# Lecture Notes: Designing a Nanobody Against a Dihydrofolate Reductase Family Protein

The target is a dihydrofolate reductase family protein from a Geminicoccaceae bacterium; the sequence used may be one domain of it.

Target sequence: MNPRTTRFELLVVASADGFIGRRSGHNPSSWASPEEQHHFLASVDRADWSFMGRRTDEEAPREDRRRVIFSTSASGLDWCSPTRLRVDPRSTGIEAMIEAIGTRHPARNCLVLGGTRVHDWFLARALIDRVVLTIEPVRFGSGMPIVSNIGGEPDAVMRRLGFRRTDSRKLNAGGTRLETFEPAGSQRIDPDRSY

Starting nanobody (VHH), numbered sequentially along the chain: QVQLVESGGGLVQAGGSLRLSCGASGTNFGFLIAGWYRQASGKQRELVASITSYGGTNYADSVKGRFTISRDNAKNTVYLQMNSLKPEDTAVYYCKAILFESGTLQDYWGQGTQVTVSS

The two are predicted to dock like this:
């Protein structure tokens, strides 16, 4: 088993009650703080590639960013531009995706963006090395969860998933917080092992 | 299709030990989160212990120091080692797991296994 050189950071903004949006397609630009947006943009600019669902890509189309877009309608490794790869995650594994994007740009530090199903996909395969979570001081009551079938306040969700908080700071006077998490365990599940 | 099968329950004297097992079949994925819940007669089902693929464990206060949850990824199995058993531990024990299936994380429950601790 070869050690994986690509690192994946889950980058999430959530309401205080643990939702990443009120409904599918509820773009954070419409409800998240300016400070969160500045942090988000800086993170995307620093990252090699961003992985996301089709809906997330369509809600904020950016031809100038390097994206891997999960779509069940994709056929194989489907380059729709020099920097935008569509892929069906049901039939393509993470190593094939990494190999493909590596032919266009290094793939050492990558972001995992929304939505919930993309979060589920990466977490189920133990691929997340770090979580960066912005918590906005708003409550939605219902909506799209951070992870399917695991509800609650964002810190509690991360602890239930087995992550340990390593940093927490305020981004503004209004109560927006930025928190960083890492796996609590000493070893991640290798995504190439069959289960 | 996905099934969780518990084993290892039974009758044991107070102070004794049992080891429960829960295996998953019908899936190519391991547990993201797996755990044990118990329900004593006339009471609500309560979490006993849980373990995640990222290394976190959680225990009810009533079992800390006596029970240990562990996993074997190669066998897609989670275990609950129960030591120093007390009559108060008598309950039906249920395995619960969160697994990736059909594009999303989903909950699954086992049928339960009886643990009876005699005084």
């Amino acid at each position: 088993m070869n050690p994986r050189t690509t690192r994946f950071e889950l980058l999430v903004v959530a309401s205080a009650d643990g939702f990443i949006g009120r409904r599918s397609g509820h773009n954070p630009s419409s409800w998240a703080s300016p400070e969160e947006q500045h942090h988000f943009l800086a993170s995307v600019d620093r990252a090699d590639w961003s992985f996301m669902g089709r809906r997330t890509d369509e809600e904020a189309p950016r031809e100038d960013r390097r994206r891997v877009i999960f779509s069940t309608s994709a056929s194989g490794l489907d380059w729709c531009s020099p920097t935008r790869l569509r892929v069906d995650p049901r039939s393509t594994g993470i190593e094939a995706m990494i190999e493909a994007i590596g032919t266009r740009h290094p793939a050492r530090n990558c972001l995992v963006l929304g939505g919930t199903r993309v979060h589920d996909w990466f977490l189920a395969r133990a691929l997340i090395d770090r979580v960066v979570l912005t918590i906005e001081p708003v409550r939605f009551g219902s909506g799209m969860p951070i992870v399917s079938n695991i509800g609650g306040e964002p810190d509690a969700v991360m602890r239930r998933l087995g992550f340990r908080r390593t940093d927490s700071r305020k981004l503004n006077a209004g109560g927006t917080r930025l928190e960083t998490f890492e796996p609590a365990g000493s070893q991640r599940i290798d995504p190439d092992r069959s289960y | 299709q996905v099934q969780l099968v518990e084993s290892g329950g039974g009758l044991v004297q107070a102070g004794g030990s049992l080891r429960l097992s829960c295996g998953a079949s019908g899936t190519n994925f391991g547990f993201l989160i797996a755990g044990w819940y118990r329900q004593a007669s006339g009471k609500q089902r309560e979490l006993v212990a849980s373990i995640t693929s990222y290394g976190g464990t959680n225990y009810a206060d009533s079992v800390k120091g006596r029970f240990t949850i562990s996993r074997d990824n190669a066998k897609n199995t989670v275990y609950l080692q129960m030591n120093s058993l007390k009559p108060e531990d008598t309950a039906v024990y249920y395995c619960k797991a969160i697994l990736f299936e059909s594009g999303t994380l989903q909950d699954y429950w086992g049928q339960g296994t009886q643990v009876t601790v005699s005084s």

All structures and binding effects below are computed by a model, not measured, so whether any of these designs really binds is unknown.

## Trial 1: N28->D and L105->H

The first reference is the starting design. N28, in CDR1, only grazes the target's S194 and Y195. L105, in CDR3, packs against D120 and makes backbone hydrogen bonds to D120 and N149. The trial changes N28->D and L105->H together.

Predicted affinity is essentially unchanged, so the reference stays as it was. The modelled pose shifts. H105 still hydrogen-bonds to D120 and N149 and packs on D120 and S148, while D28 lightly touches R125. Elsewhere, L32 gains A124 and V147, but F29 loses R125 and I98 loses I150. Histidine is polar enough to suit D120 and N149, which may be why little changes overall.

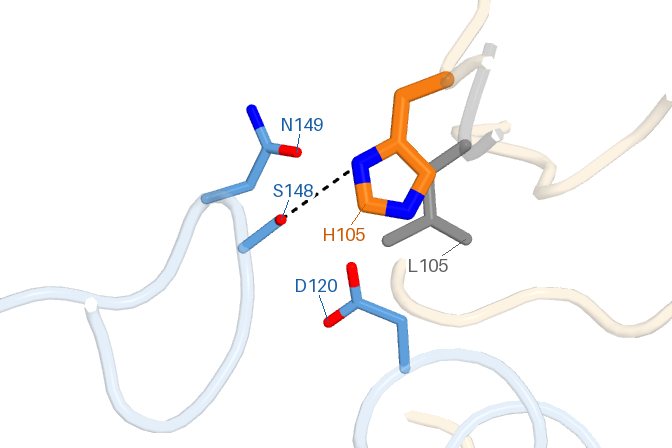
Close-up of L105->H, with the old binder laid onto the new pose: old side chain gray, new one orange, and target residues D120, S148 and N149 blue. In every panel, a dashed line is a polar contact in that particular model; a bond that most other predictions lack is treated as absent in the text.

## Trial 2: G103->L

G103 sits in CDR3, where its backbone hydrogen-bonds to the target's R117. The change G103->L puts a large, greasy side chain where there was none.

The predicted effect is strongly negative, and the reference is kept. L103 now packs on R90, and the bond to R117 is gone. The pose shifts as well: L32 picks up L123 and I150, and S53 hydrogen-bonds to the backbone of L123, while F29 loses R125 and both T52 and Y54 lose G162. With contacts both gained and lost, the list does not fully explain so large a drop.

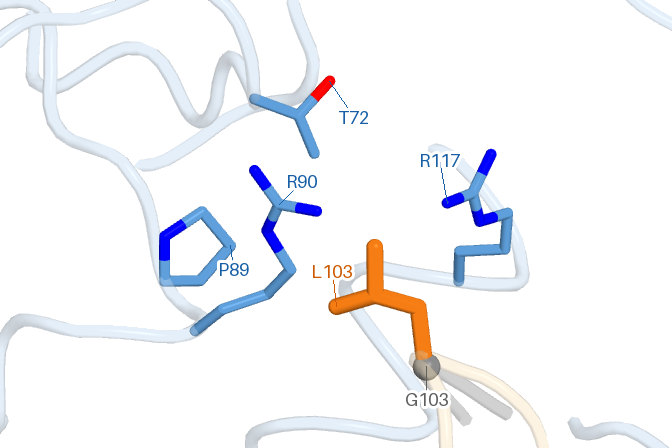
Close-up of G103->L with target residues T72, P89, R90 and R117.

## Trial 3: I33->N

I33, in CDR1, makes light contact with the target's I150, R160 and L161. The change I33->N keeps a mid-sized side chain but makes it polar.

Predicted binding is far weaker, and the reference stands. The model does not settle on a dependable placement for N33, so no new contacts can be read from it. A likely reason is polarity: asparagine gives up the greasy surface that isoleucine offers to I150 and L161.

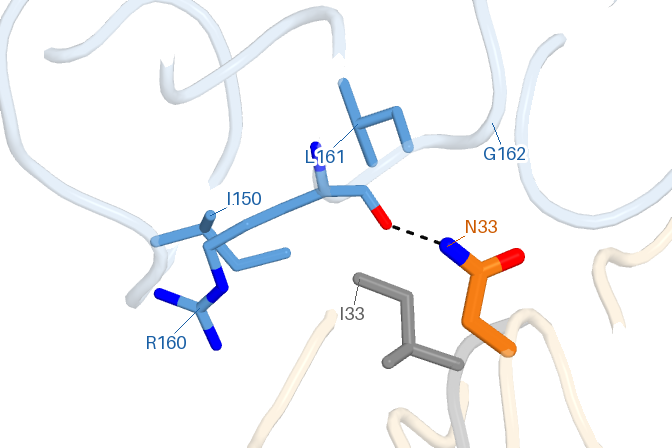
Close-up of I33->N with target residues I150, R160, L161 and G162.

## Trial 4: S102->R

S102 is a small CDR3 residue that brushes the target's R117. The change S102->R makes it long and positively charged.

This change is expected to hurt, and the reference does not move. R102 finds no lasting contact with the target. L32 gains L123 and L105 gains S148, but Y54 no longer packs on G162. The probable cause is charge, since a new arginine near R117 brings two positive groups together.

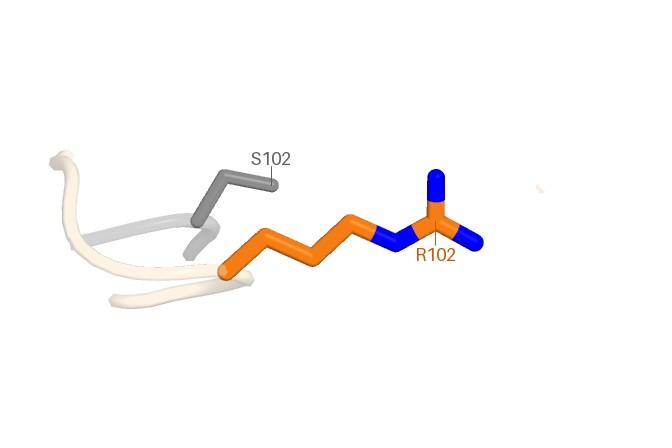
Close-up of S102->R, where no target residue is close enough to be drawn.

## Trial 5: I33->T

This trial returns to I33, with its light contacts to I150, R160 and L161. The change I33->T gives a smaller side chain that is only partly greasy.

Predicted affinity decreases, though less drastically than with asparagine at the same position, and the reference remains. T33 keeps only a faint touch on I150. The pose shifts: L32 reaches V147, and S53 packs on A124 and hydrogen-bonds to the backbone of L123, but F29 loses R125, T52 loses G162 and I98 loses I150. The drop probably reflects the greasy surface lost at position 33.

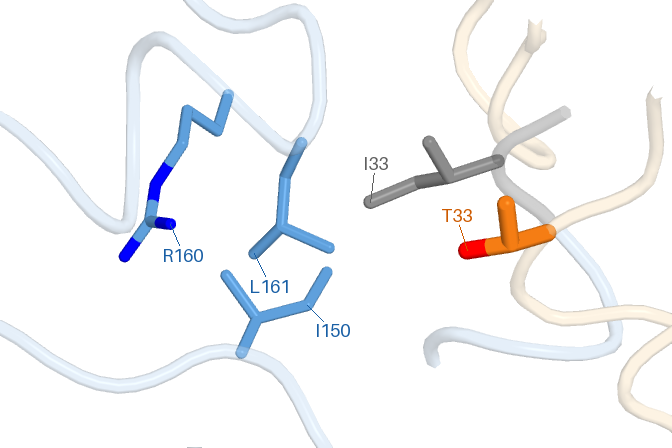
Close-up of I33->T with target residues I150, R160 and L161.

## Trial 6: F29->I, I33->M, T104->V and L105->F

Four changes come together here. In CDR1, F29 packs on R125 and I33 lightly touches I150, R160 and L161. In CDR3, T104 hydrogen-bonds to D120 and S148, and L105 packs on D120 while its backbone bonds to D120 and N149.

Predicted binding is much weaker, and the reference is unchanged. None of the four new side chains has a trustworthy modelled position, so the loss cannot be divided among them. One plausible contributor is T104->V, because valine's side chain cannot form the hydrogen bonds that threonine makes to D120 and S148.

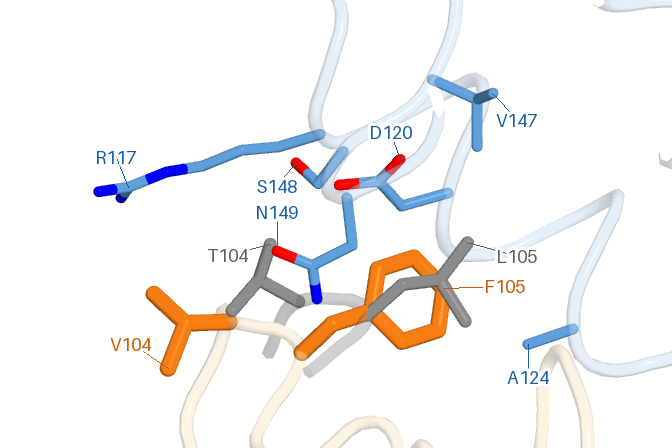
Close-up of L105->F and T104->V with target residues R117, D120, A124, V147, S148 and N149.

## Trial 7: L32->F, G56->L, F100->K and G103->T

Again four positions change. L32 (CDR1) packs on L161, and G56 (CDR2) grazes G162. In CDR3, F100 packs on D120, W121 and A124, and the backbone of G103 bonds to R117.

The predicted effect is strongly negative, so the reference holds. The model gives no reliable placement for the new side chains, and the trial cannot say which change matters most. F100->K is a reasonable suspect, since it replaces a greasy aromatic ring with a positive charge beside W121 and A124.

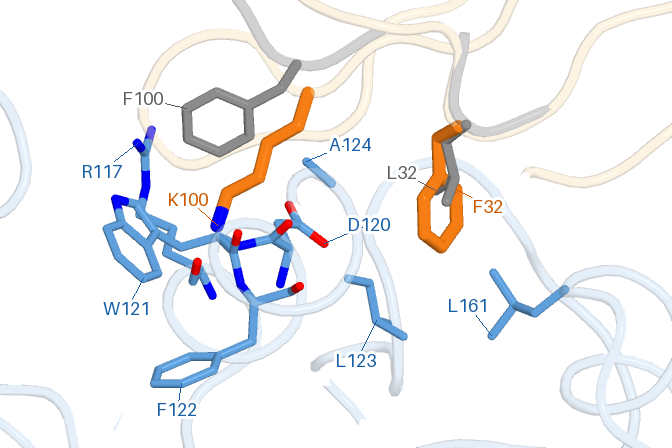
Close-up of F100->K and L32->F, with the variant laid onto the earlier design's pose, and target residues R117, D120, W121, F122, L123, A124 and L161.

## Trial 8: L105->R and D107->R

L105 packs on D120 and holds D120 and N149 through its backbone. D107, also in CDR3, barely reaches N149. Both become arginine in this trial.

Predicted affinity decreases, and the reference is retained. R105 packs on N149 but loses its contacts with D120, while R107 has no steady partner. The pose shifts, giving L32 contacts with A124 and V147 and S53 a hydrogen bond to the backbone of L123; F29, T52 and I98 lose R125, G162 and I150 respectively. The lost hold on D120 may explain part of the result, but the two changes are not separated.

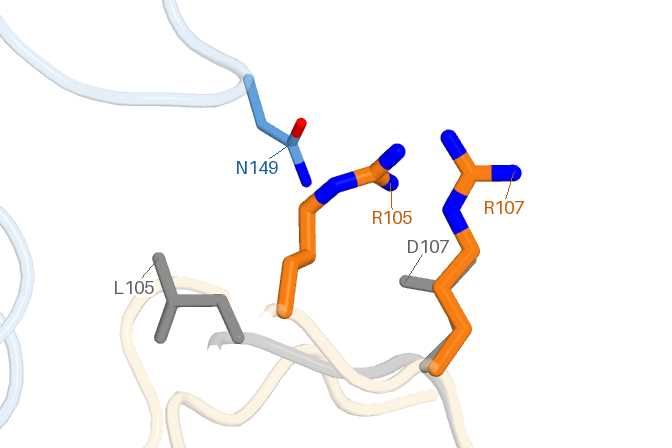
Close-up of L105->R and D107->R, with the old binder laid onto the new pose, and target residue N149.

## Trial 9: S53->Y

S53, in CDR2, lies lightly against the target's L123 and I189. The change S53->Y adds a large aromatic ring.

Binding is predicted to be weaker, and the reference stays in place. Y53 does pack on A126, yet two neighbours suffer: the side chains of T52 and Y54 lose their hydrogen bonds to the backbones of L161 and L127. The likely problem is size, with the ring disturbing residues that were already well placed.

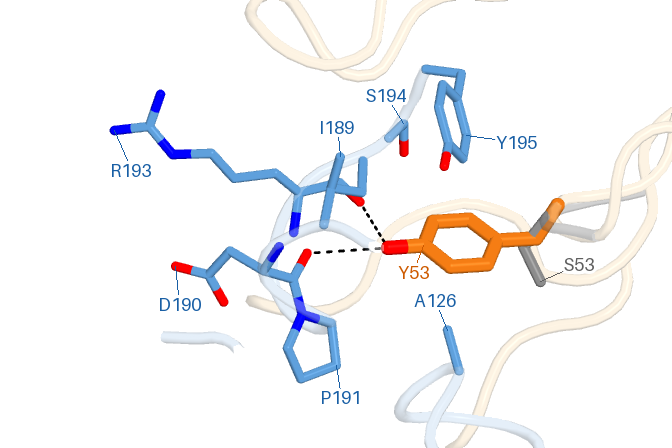
Close-up of S53->Y with target residues A126, I189, D190, P191, R193, S194 and Y195.

## Trial 10: I33->D and T52->W

I33 lightly touches I150, R160 and L161. T52, in CDR2, packs on L161 and G162, and its side chain hydrogen-bonds to the backbone of L161. The trial makes the first negatively charged and the second large and aromatic.

Together they are expected to hurt badly, and the reference does not change. Neither new side chain is placed with confidence. Aspartate could in principle attract R160, but it also puts a charge where a greasy side chain met I150 and L161, which may be one cost. How much T52->W adds is unknown.

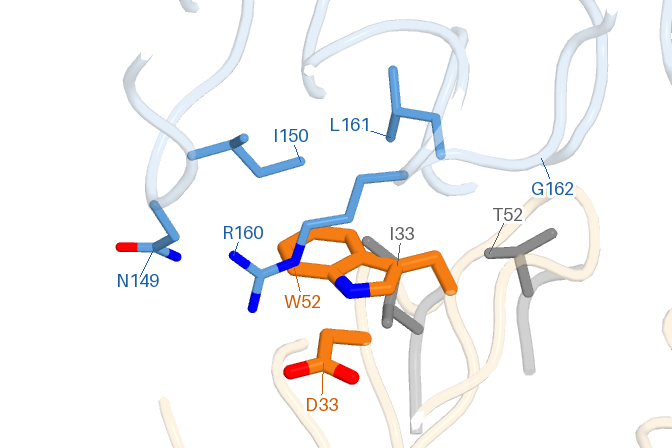
Close-up of T52->W and I33->D with target residues N149, I150, R160, L161 and G162.

## Trial 11: S53->A

S53 still has only its light contacts with L123 and I189. The change S53->A removes the hydroxyl and leaves a small, greasy side chain.

Predicted binding is stronger, and the design with A53 becomes the new reference. The contacts hardly change: A53 faintly touches A126. A possible reason is that the serine hydroxyl had no hydrogen bond to the target, so little is lost when a less polar side chain takes its place.

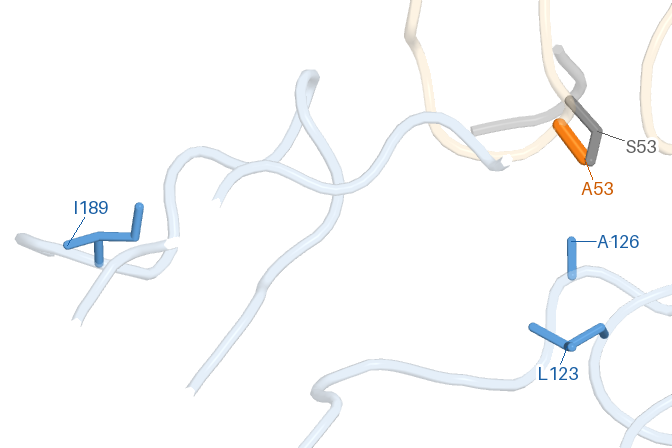
Close-up of S53->A with target residues L123, A126 and I189.

## Trial 12: G30->I, G56->V, F100->L and G103->L

Four changes are made on the A53 design. G30 (CDR1) has no steady contact, and G56 (CDR2) skims G162 and A184. F100 packs on D120, W121 and A124, and the backbone of G103 bonds to R117.

Predicted affinity increases, and this four-change design is the new reference. I30 packs on A124 and R125, V56 on G162 and A184, L100 on A124, and L103 on P89 and R90. In a shifted pose, L32 and A53 also reach A124, and L105 reaches S148. There are costs: T52 and Y54 lose hydrogen bonds to the backbones of L161 and L123. The likely gain is greasy surface where three glycines offered none. G103->L alone hurt the starting design, so its effect seems to depend on its surroundings.

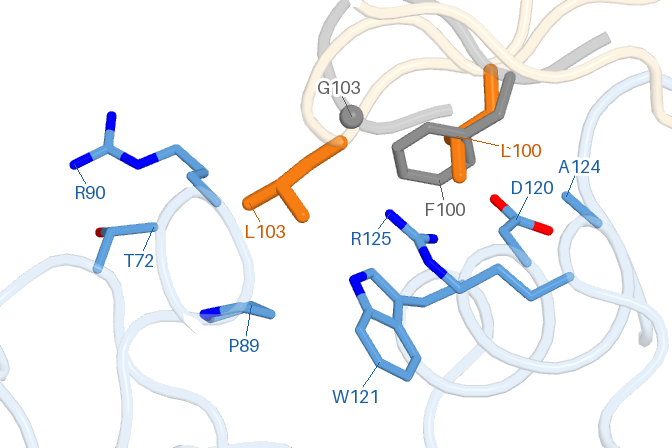
Close-up of F100->L and G103->L with target residues T72, P89, R90, D120, W121, A124 and R125.

## Trial 13: A53->W

In the new reference, A53 packs on A124. The change A53->W replaces one of the smallest side chains with the largest.

The predicted effect is strongly negative, and the reference is kept. W53 has no dependable modelled position. Size is again the likely reason, in line with the weaker prediction for tyrosine here.

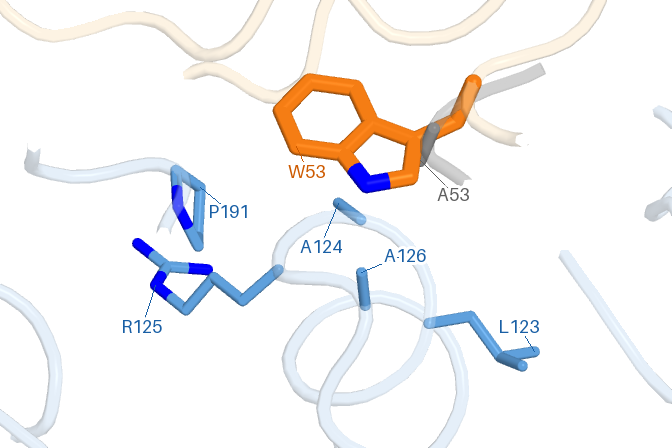
Close-up of A53->W with target residues L123, A124, R125, A126 and P191.

## Trial 14: L32->Y, I33->N, I98->F and L100->K

In the reference, L32 packs on L123, A124 and L161, I33 on R160, I98 on I150, and L100 on A124. All four change at once.

Predicted binding is far weaker, and the reference survives. None of the new side chains is confidently placed. I33->N probably contributes, since it was strongly unfavorable by itself in the starting design; the shares of the other three remain open.

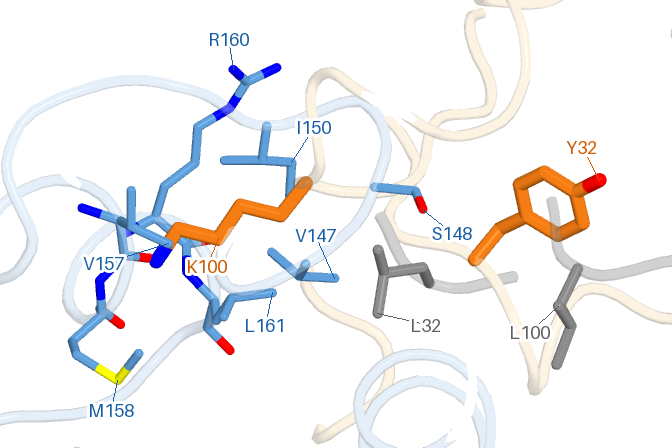
Close-up of L100->K and L32->Y, with the variant laid onto the earlier design's pose, and target residues V147, S148, I150, V157, M158, R160 and L161.

## Trial 15: F31->I and I98->L

F31, in CDR1, lightly touches A124, and I98, in CDR3, packs on I150. Both changes swap one greasy side chain for another.

The pair is expected to help, and the resulting design becomes the reference. I31 and L98 keep the same partners as before. The backbone of L105 regains a hydrogen bond to N149, while L32 loses L161 and A53 loses A124. K96 also no longer sits close to R160, and easing that repulsion between positive charges may account for some of the gain.

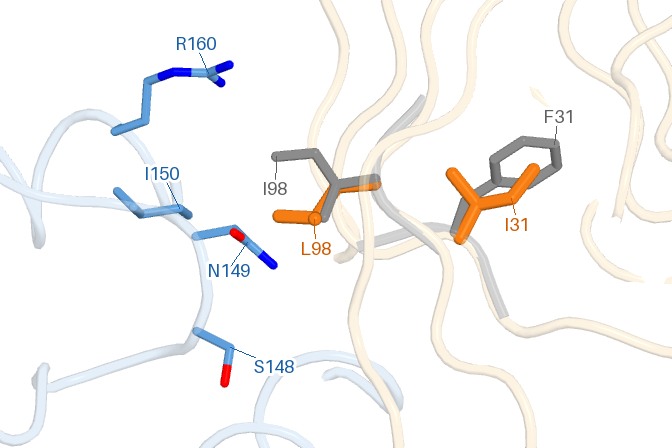
Close-up of I98->L and F31->I with target residues S148, N149, I150 and R160.

## The final design

The best design overall is the one from trial 15. It carries S53->A, G30->I, G56->V, F100->L, G103->L, F31->I and I98->L, and its predicted affinity is far higher than that of the start.

Final sequence: QVQLVESGGGLVQAGGSLRLSCGASGTNFIILIAGWYRQASGKQRELVASITAYGVTNYADSVKGRFTISRDNAKNTVYLQMNSLKPEDTAVYYCKALLLESLTLQDYWGQGTQVTVSS

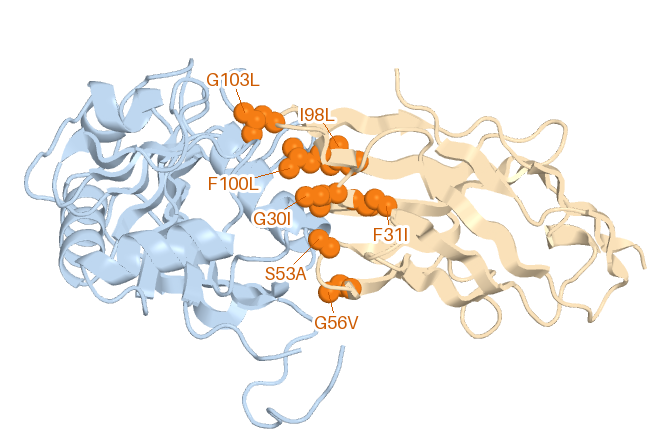
The whole final complex, target pale blue and binder pale orange, with the side chains that differ from the start as orange spheres.

## What this target wants from a binder

The predictions favor a mostly greasy binder surface with a few well-placed hydrogen bonds. In CDR1, I30 and L32 cover A124 and its neighbours. Position 33 should stay isoleucine: asparagine and threonine each hurt alone, and methionine and aspartate appear only in losing groups.

In CDR2, position 53 should be small, with alanine preferred over serine and bulky aromatics avoided. V56 adds contact with G162 and A184. T52 packs on L161 and G162. Y54 is never varied, but it packs on A126, I128, F163 and P183 and hydrogen-bonds to the backbone of I128, so it looks worth keeping.

In CDR3, leucine works at 98, 100, 103 and 105, meeting I150, A124, the P89-R90-R117 patch, and D120 with S148. The support at 100 and 103 comes from a group of changes, and L103 hurts when added to the starting design alone. Lysine at 100 appears only in losing groups. T104 is best left alone, as its one replacement, valine, also fell in a losing group.

Finally, be wary of added positive charge. The site already holds R90, R117, R125 and R160, and arginine at 102 weakens predicted binding, as does the arginine pair at 105 and 107.